The binder, a nanobody, covers one face of a helix on its target, where charged side chains give way to alanine and leucines, along with neighbouring loops, strand residues and the acidic C-terminal tail. The target is a probable inosine/xanthosine triphosphatase from Chloroflexota.

Target sequence: MEILTVAVGTLNPVKIAATREVIHFYWPRARVEGVDVPSGVSPQPWGVEEMLRGARHRAERARALLDADLGVGMEGGVEDIPQAGGVFLSGWAAVVTRSGRVSFGSGGRVLLPPRLVERLRAGEELGPAMDVLSGQVNTKHTVGSVGILTRGFVKRGSQFAVALAYALAPLLHPEWYGEMDDG

Starting nanobody: EVQLQASGGGLVQAGGSLRLSCAASGSTSSIDFMAWYRQSPGKERELVAKSLDKSTYDADSVKGRFTISNDAAKNTVDLQMNSLKPEDTAVYYCNAISFRSTTSYTYERRVWGQGTQVTVSS

Co-folded model of the target and the binder:
Amino acid sequence: MEILTVAVGTLNPVKIAATREVIHFYWPRARVEGVDVPSGVSPQPWGVEEMLRGARHRAERARALLDADLGVGMEGGVEDIPQAGGVFLSGWAAVVTRSGRVSFGSGGRVLLPPRLVERLRAGEELGPAMDVLSGQVNTKHTVGSVGILTRGFVKRGSQFAVALAYALAPLLHPEWYGEMDDG
Amino acid sequence: EVQLQASGGGLVQAGGSLRLSCAASGSTSSIDFMAWYRQSPGKERELVAKSLDKSTYDADSVKGRFTISNDAAKNTVDLQMNSLKPEDTAVYYCNAISFRSTTSYTYERRVWGQGTQVTVSS
């Protein structure tokens, strides 16, 4: 299928740039535009369900507002994985097609420092809490928490790019994935 | 059920202004966003503007001249039309959109209002 227009449910320049990078790999001529839409979830999502709901809400609303071929939503949050030693930072991407097909992908997870988790449980958002922990400012729009935690190996844009590429897999291989049974 | 009532159309001189209003009634809590479309004689219906929360979209043909606004408390969406041109002559329709979702699909349910005529004389 030819994708000519892509709406991203955010004005965050890192997420828009990551979306443009992935989309242009598959559809080099597509236009990618960010738009401010509500997530319908808290500013600091906890758990996969809340992250998926937020990402989906952004994708749906961005696509519909701009009447795009594809809507993209990206939601970061945290999840407790005690089997892996604690609370992890993760990010999810959702895509919504013009026909209404919804698909998700995630760029992975990184274990958070316990003192950062204490701040999150006390009600702080990840960005500000990471700024305090790291001694840096405004990291949400530059290196991001994954950049700090990996000493620059993983960029924030890279995490979202991978998540989006994974979310696109069912659209790139429609014969293999087919239609989902909604019951 | 959602029902839409459009009003505010009429005859206006080129360069003039007009304000359309669309009021929603019935099960309005299900409305996710509202839009204005128009249809000129001999042409297909085209999008004019959309409003969702704080974000809006305007078609290129009306950008800078028309302003869409909403009042969620009253369930209304208005279209302020300034610097009107004869080519803006059309029947204007409001539209309400609701999202319905399953695990793998999102569907849009659309409800259309009756049109209101706008005529711009030279």
């Amino acid at each position: 299928m030819e994708i000519l227009t892509v709406a991203v449910g955010t004005l965050n320049p890192v997420k828009i740039a990551a979306t443009r990078e992935v989309i242009h790999f598959y559809w080099p001529r597509a236009r990618v535009e960010g738009v401010d839409v509500p997530s319908g979830v808290s500013p600091q999502p906890w758990g996969v369900e809340e992250m998926l709901r937020g990402a989906r809400h952004r994708a749906e609303r961005a696509r519909a507002l701009l009447d795009a071929d594809l809507g993209v939503g990206m939601e970061g949050g945290v999840e407790d994985i005690p089997q892996a030693g604690g609370v992890f930072l993760s990010g999810w991407a959702a895509v919504v097609t013009r026909s209404g097909r919804v698909s998700f992908g995630s760029g992975g997870r990184v274990l958070l420092p316990p003192r950062l988790v204490e701040r999150l449980r006390a009600g702080e958002e990840l960005g500000p809490a990471m700024d305090v922990l790291s001694g840096q400012v405004n990291t949400k729009h530059t290196v991001g928490s994954v950049g700090i935690l990996t000493r620059g190996f993983v960029k924030r844009g890279s995490q979202f790019a991978v998540a989006l590429a994974y979310a696109l897999a069912p659209l790139l291989h429609p014969e293999w994935y087919g239609e989902m049974d909604d019951g | 059920e959602v029902q839409l009532q459009a009003s505010g159309g009429g005859l206006v001189q080129a360069g003039g202004s007009l304000r359309l209003s669309c009021a929603a009634s019935g099960s309005t809590s299900s409305i996710d966003f509202m839009a204005w479309y128009r249809q000129s004689p001999g042409k297909e219906r085209e999008l004019v503007a959309k409003s969702l929360d704080k974000s809006t979209y305007d078609a290129d043909s009306v950008k800078g001249r028309f302003t869409i606004s909403n009042d969620a408390a009253k369930n209304t969406v208005d279209l302020q039309m300034n610097s009107l041109k004869p080519e803006d002559t059309a029947v204007y329709y409001c539209n309400a959109i609701s999202f319905r979702s399953t695990t793998s699909y999102t569907y849009e349910r659309r409800v259309w209002g009756q049109g209101t005529q706008v005529t711009v004389s030279s």

All structures and outcomes here are computed predictions, untested by experiment. Residues are numbered sequentially along each chain, not by an antibody scheme. Each mutant is made from, and compared with, the incumbent, meaning the best design so far.

## Position 104 in CDR3

What does Ser104→Tyr do to the starting nanobody?

Predicted affinity is higher, and this mutant becomes the incumbent. Like serine, tyrosine makes backbone hydrogen bonds with target Val102 and Asp182 and rests against Met180. It also packs against target Asp181 and Asp182, so broader coverage of the tail probably explains the gain. Nearby, binder Thr103 switches its backbone hydrogen bond from target Arg56 to Asp182.

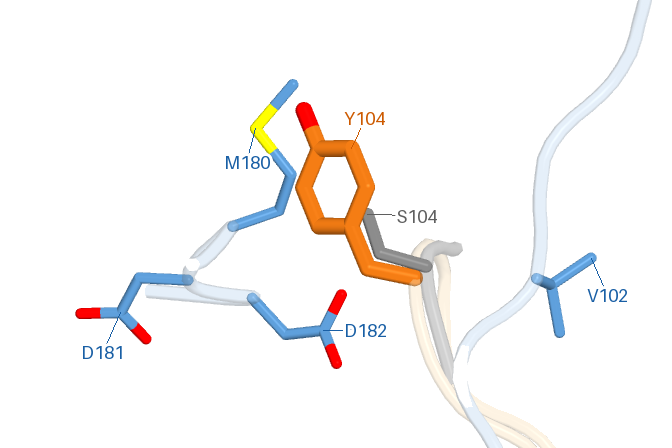
Ser104→Tyr, with the old side chain gray, the new one orange, and target Val102, Met180, Asp181 and Asp182 blue. These views use one predicted model apiece and draw its polar contacts as dashes; only those that persist from model to model count as bonds in the text.

## Position 106 in CDR3

How does the design respond to Thr106→Tyr?

The mutant scores far below the incumbent and is dropped. Threonine hydrogen-bonds to target Arg56 and Glu60, while its backbone pairs with that of target Gly100. Tyrosine yields no reliable model of the complex, so its contacts are unknown, but a long aromatic side chain seems unlikely to reproduce threonine's close-range bonds.

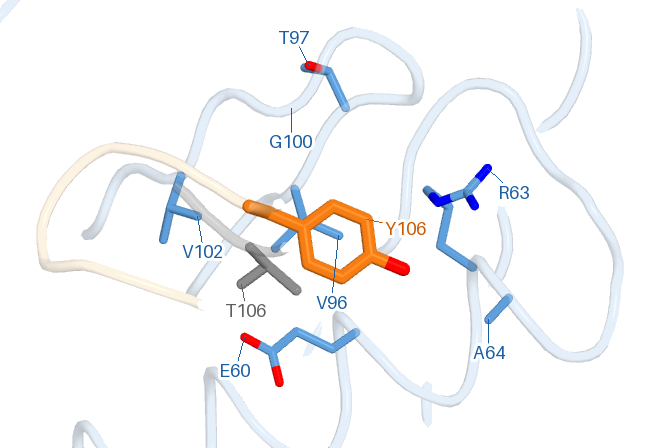
Thr106→Tyr among target residues including Glu60, Arg63, Val96 and Gly100.

## Position 57 in CDR2

What follows from exchanging aromatic rings with Tyr57→Trp?

The substitution is predicted to weaken binding, so tyrosine stays. Either ring only grazes target Leu65 and Leu66, and binder Lys50 gains a hydrogen bond to the backbone of target Leu65. These contacts do not explain the loss.

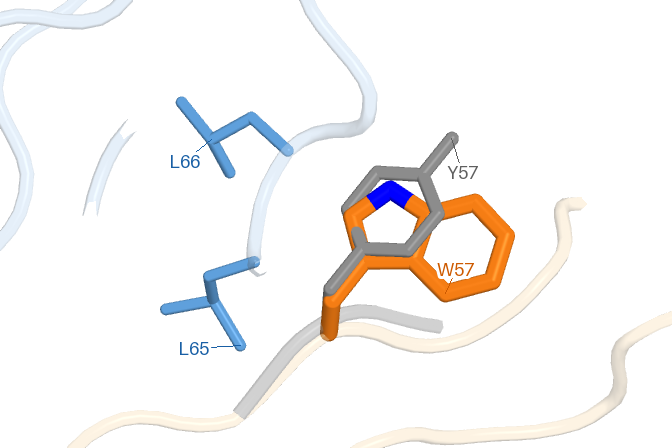
Tyr57→Trp beside target Leu65 and Leu66.

## Position 53 in CDR2

What happens when Asp53→Gly removes a side chain?

Predicted affinity is about the same, and the incumbent stands. Aspartate leans on target Pro38, whereas glycine makes no lasting contact, which suggests that this interaction contributes little.

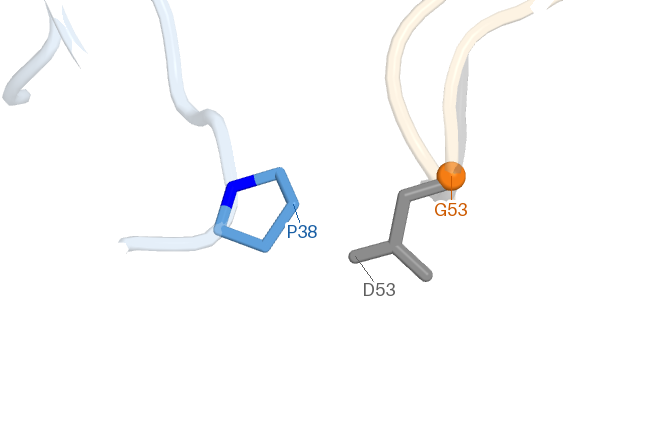
Asp53→Gly next to target Pro38.

## Position 99 in CDR3

How does Phe99→Glu fare?

Predicted affinity is far lower, and phenylalanine is retained. Its ring lies across Glu60, Arg61 and Ala64 of the target helix. The mutant cannot be placed with confidence; plausibly, glutamate gives up that broad packing while bringing a negative charge close to target Glu60.

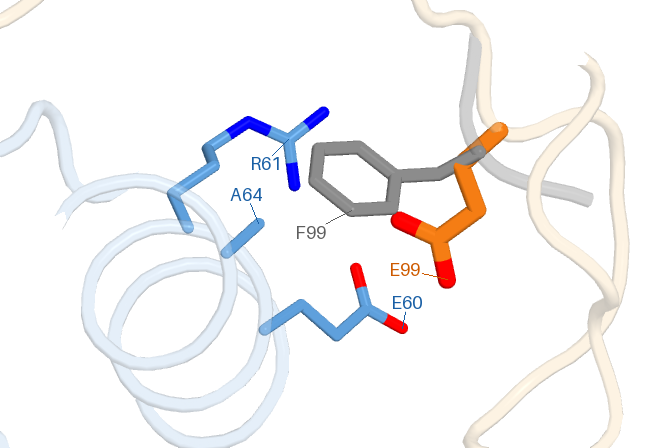
Phe99→Glu, with the mutant laid onto the incumbent's pose, near target Glu60, Arg61 and Ala64.

## Position 50 in CDR2

Where does the shorter side chain of Lys50→Thr leave the design?

It scores roughly level with the incumbent, which keeps its place. Threonine preserves packing against target Leu65 but loses lysine's hydrogen bond to the backbone of target Ala64.

The surroundings rearrange too. Binder Phe33 moves from target Ala64 to Arg61 and Leu65, and binder Tyr37 gains a hydrogen bond to the Leu65 backbone. Binder Leu52 and Ser55 let go of target Arg61 and Asp36, respectively. These gains and losses may cancel.

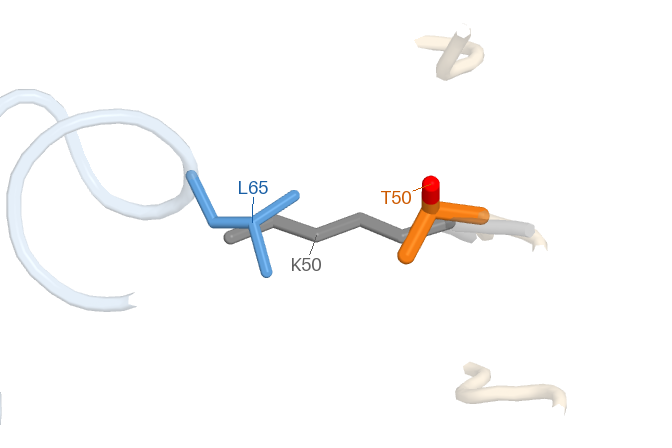
Lys50→Thr by target Leu65, with the old binder laid onto the new pose.

## Position 108 in CDR3

Glu108→Asp keeps the charge on a shorter side chain, but what is its effect?

Binding is predicted to weaken, and the substitution is set aside. Both acids form a salt bridge with target Arg63, and aspartate also touches target Ala64. No lost contact accounts for the result, though glutamate's longer reach may allow better bridge geometry.

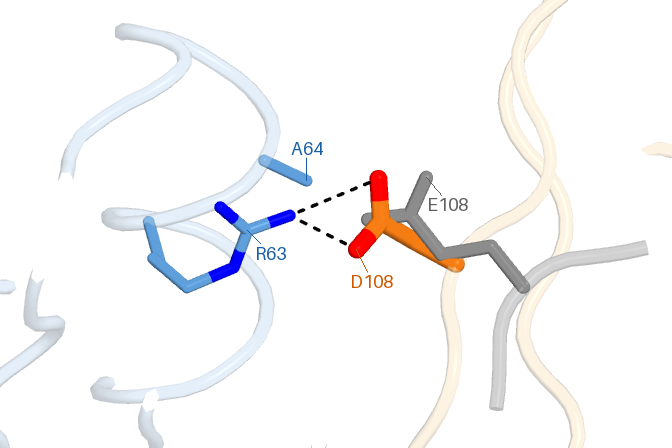
Glu108→Asp with target Arg63 and Ala64.

## Position 33 in CDR1

What comes of trading a ring for a branched chain in Phe33→Leu?

This mutant scores above the incumbent and replaces it. Leucine sits against target Ala64 as phenylalanine does, and binder Leu52 gains contact with target Val37. The smaller hydrophobic residue may let CDR2 settle more closely onto the target.

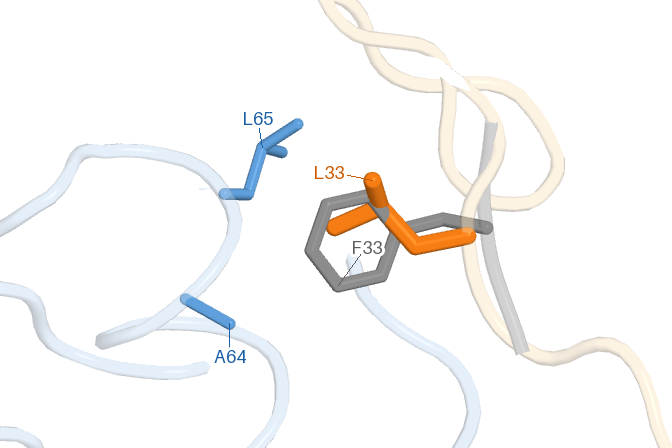
Phe33→Leu beside target Ala64 and Leu65.

## Position 101 in CDR3

How does adding a positive charge through Ser101→Arg turn out?

It is predicted to strengthen binding and is carried forward. Serine only brushes target Arg56 and Glu60; arginine packs against both and forms a salt bridge with Glu60. Binder Leu33 also picks up target Leu65. Together these gains appear to outweigh repulsion from the target's nearby Arg56 and Arg61.

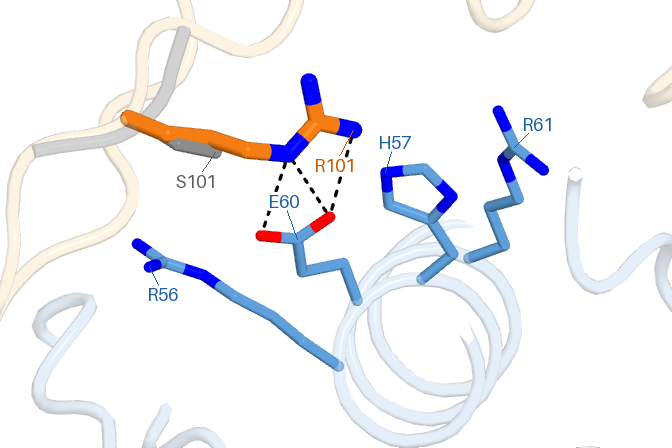
Ser101→Arg with target Arg56, His57, Glu60 and Arg61.

## Lysine at position 57

What does a positive charge do when introduced by Tyr57→Lys?

Predicted affinity hardly moves, so the incumbent remains. Tyrosine now packs against target Leu65 and Leu66, while lysine keeps only Leu65. The hydrocarbon portion of lysine may be an adequate substitute for the ring.

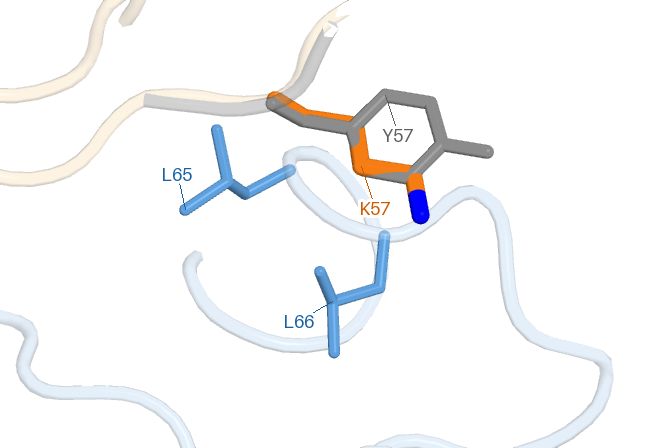
Tyr57→Lys near target Leu65 and Leu66.

## Glutamine at position 57

How does a neutral amide compare, in Tyr57→Gln?

The mutant scores about even with the incumbent and is not adopted. Glutamine also holds on to target Leu65 and loses Leu66, further suggesting that the Leu66 contact is dispensable.

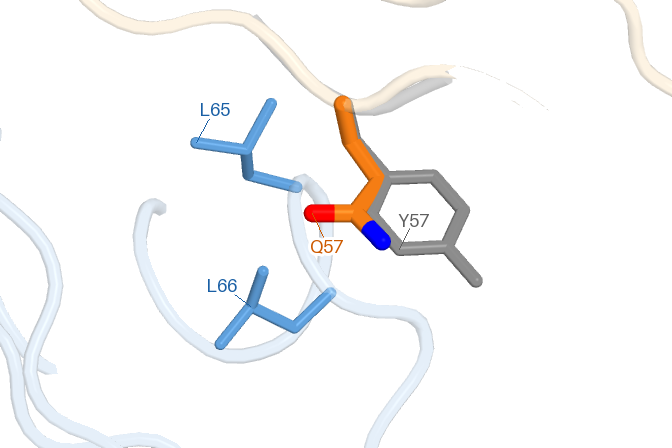
Tyr57→Gln alongside target Leu65 and Leu66.

## Position 106 in a new background

With Leu33 and Arg101 now in the binder, what does Thr106→Tyr do?

Predicted affinity is again far lower, and threonine stays. This time the contacts can be read: tyrosine keeps the backbone bond with target Gly100 and packs against Glu60, Val96 and Gly100, but the hydrogen bonds to target Arg56 and Glu60 disappear.

Binder Leu52, Phe99 and Tyr105 also lose packing against target Val37, Glu60 and Gly100, respectively. New hydrogen bonds from binder Thr103 to target Arg56 and from binder Tyr105 to target Met180 apparently cannot compensate. The site seems to need a compact polar residue.

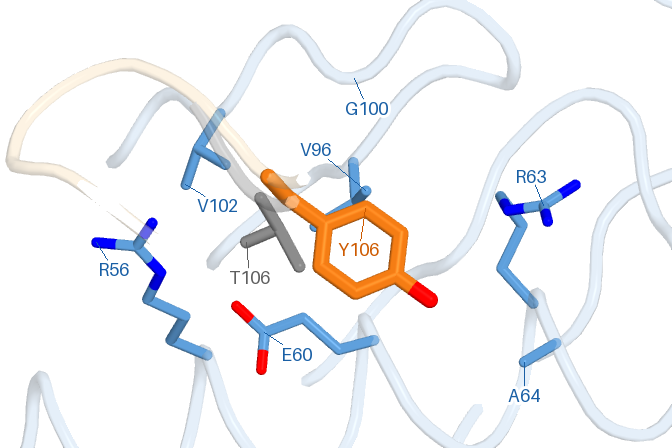
Thr106→Tyr amid target residues including Arg56, Glu60, Val96 and Gly100.

## Tyrosine at position 99

What is the effect of the hydroxyl added by Phe99→Tyr?

The mutant scores below the incumbent and is discarded. Tyrosine retains contact with target Glu60 but loses Arg61 and Ala64, and binder Tyr57 comes away from target Leu65. Accommodating the hydroxyl may displace the ring. As with glutamate, a more polar residue seems to suit this spot less well.

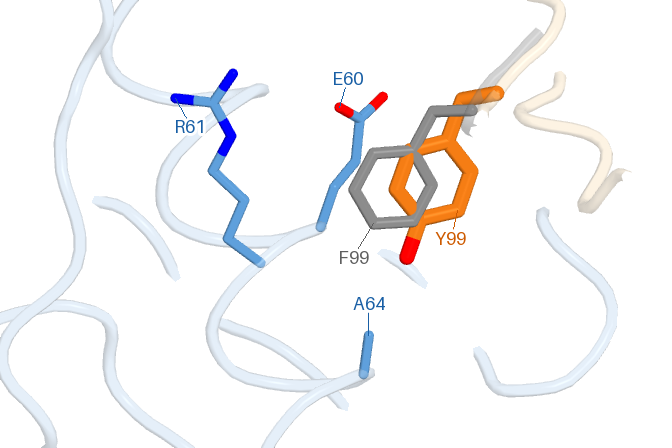
Phe99→Tyr with target Glu60, Arg61 and Ala64.

## Position 55 in CDR2

How does the extra methyl group of Ser55→Thr affect the design?

Predicted binding is essentially unchanged, and serine is kept. Both residues hydrogen-bond to the backbone of target Asp36. Threonine adds contact with target Leu65, with no evident benefit.

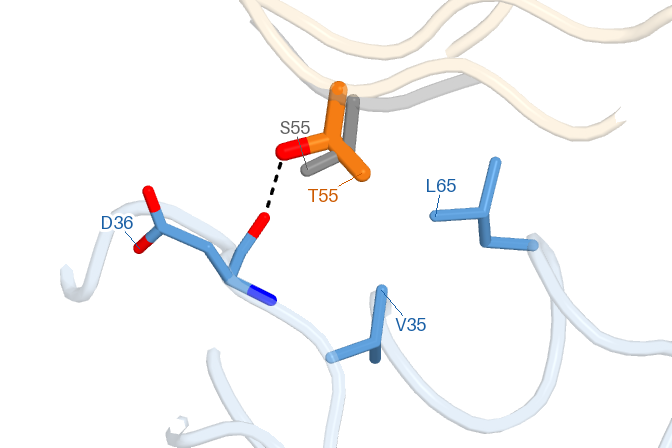
Ser55→Thr near target Val35, Asp36 and Leu65.

## Leucine at position 57

What results from the aliphatic substitution Tyr57→Leu?

It scores on a par with the incumbent, which is retained. Leucine packs against target Leu65 and Leu66 just as tyrosine does, so an aromatic ring appears unnecessary here.

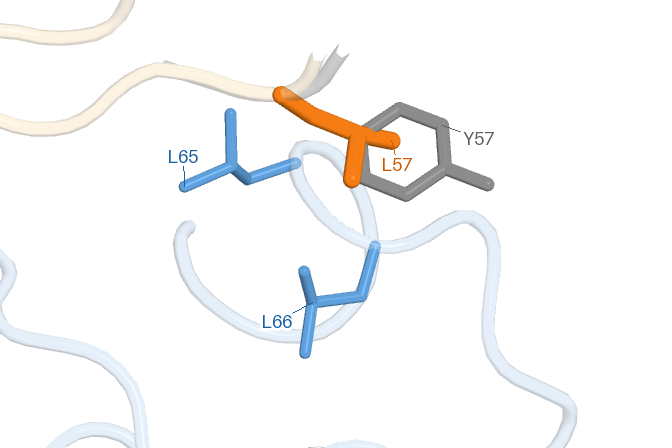
Tyr57→Leu next to target Leu65 and Leu66.

## The design and its target

The best design carries Phe33→Leu, Ser101→Arg and Ser104→Tyr. Its predicted affinity is far higher than the starting nanobody's, and its interface is modelled with confidence.

Final nanobody: EVQLQASGGGLVQAGGSLRLSCAASGSTSSIDLMAWYRQSPGKERELVAKSLDKSTYDADSVKGRFTISNDAAKNTVDLQMNSLKPEDTAVYYCNAISFRRTTYYTYERRVWGQGTQVTVSS

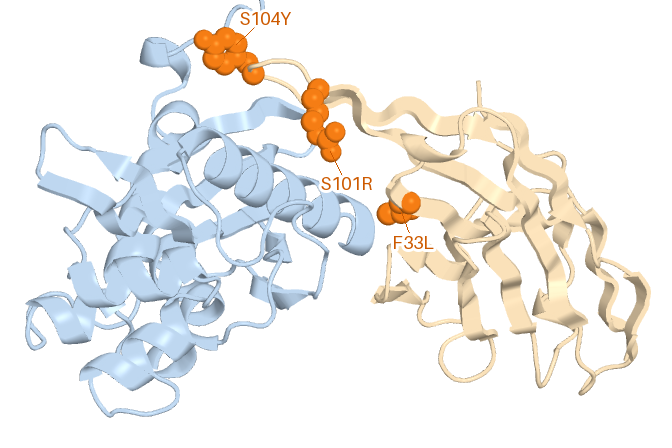
The whole final complex, with the target pale blue, the binder pale orange, and the side chains from Phe33→Leu, Ser101→Arg and Ser104→Tyr as orange spheres.

The predictions favor an interface carried by the binder's CDR3. They call for a nonpolar ring at 99, lying over target Glu60, Arg61 and Ala64, and a compact threonine at 106, hydrogen-bonding to target Arg56 and Glu60. Long charged side chains suit the helix, with binder Arg101 pairing with target Glu60 and binder Glu108 with target Arg63. Tyrosine at binder position 104 covers the target's tail, and in CDR1, leucine is preferred to phenylalanine at 33, against target Ala64 and Leu65.

CDR2 is more permissive: most substitutions tried at 50, 53, 55 and 57 are tolerated, though none improves predicted affinity. The choices to avoid in the binder are, above all, tyrosine at 106 and glutamate at 99, followed by tyrosine at 99, the shorter acid at 108 and tryptophan at 57.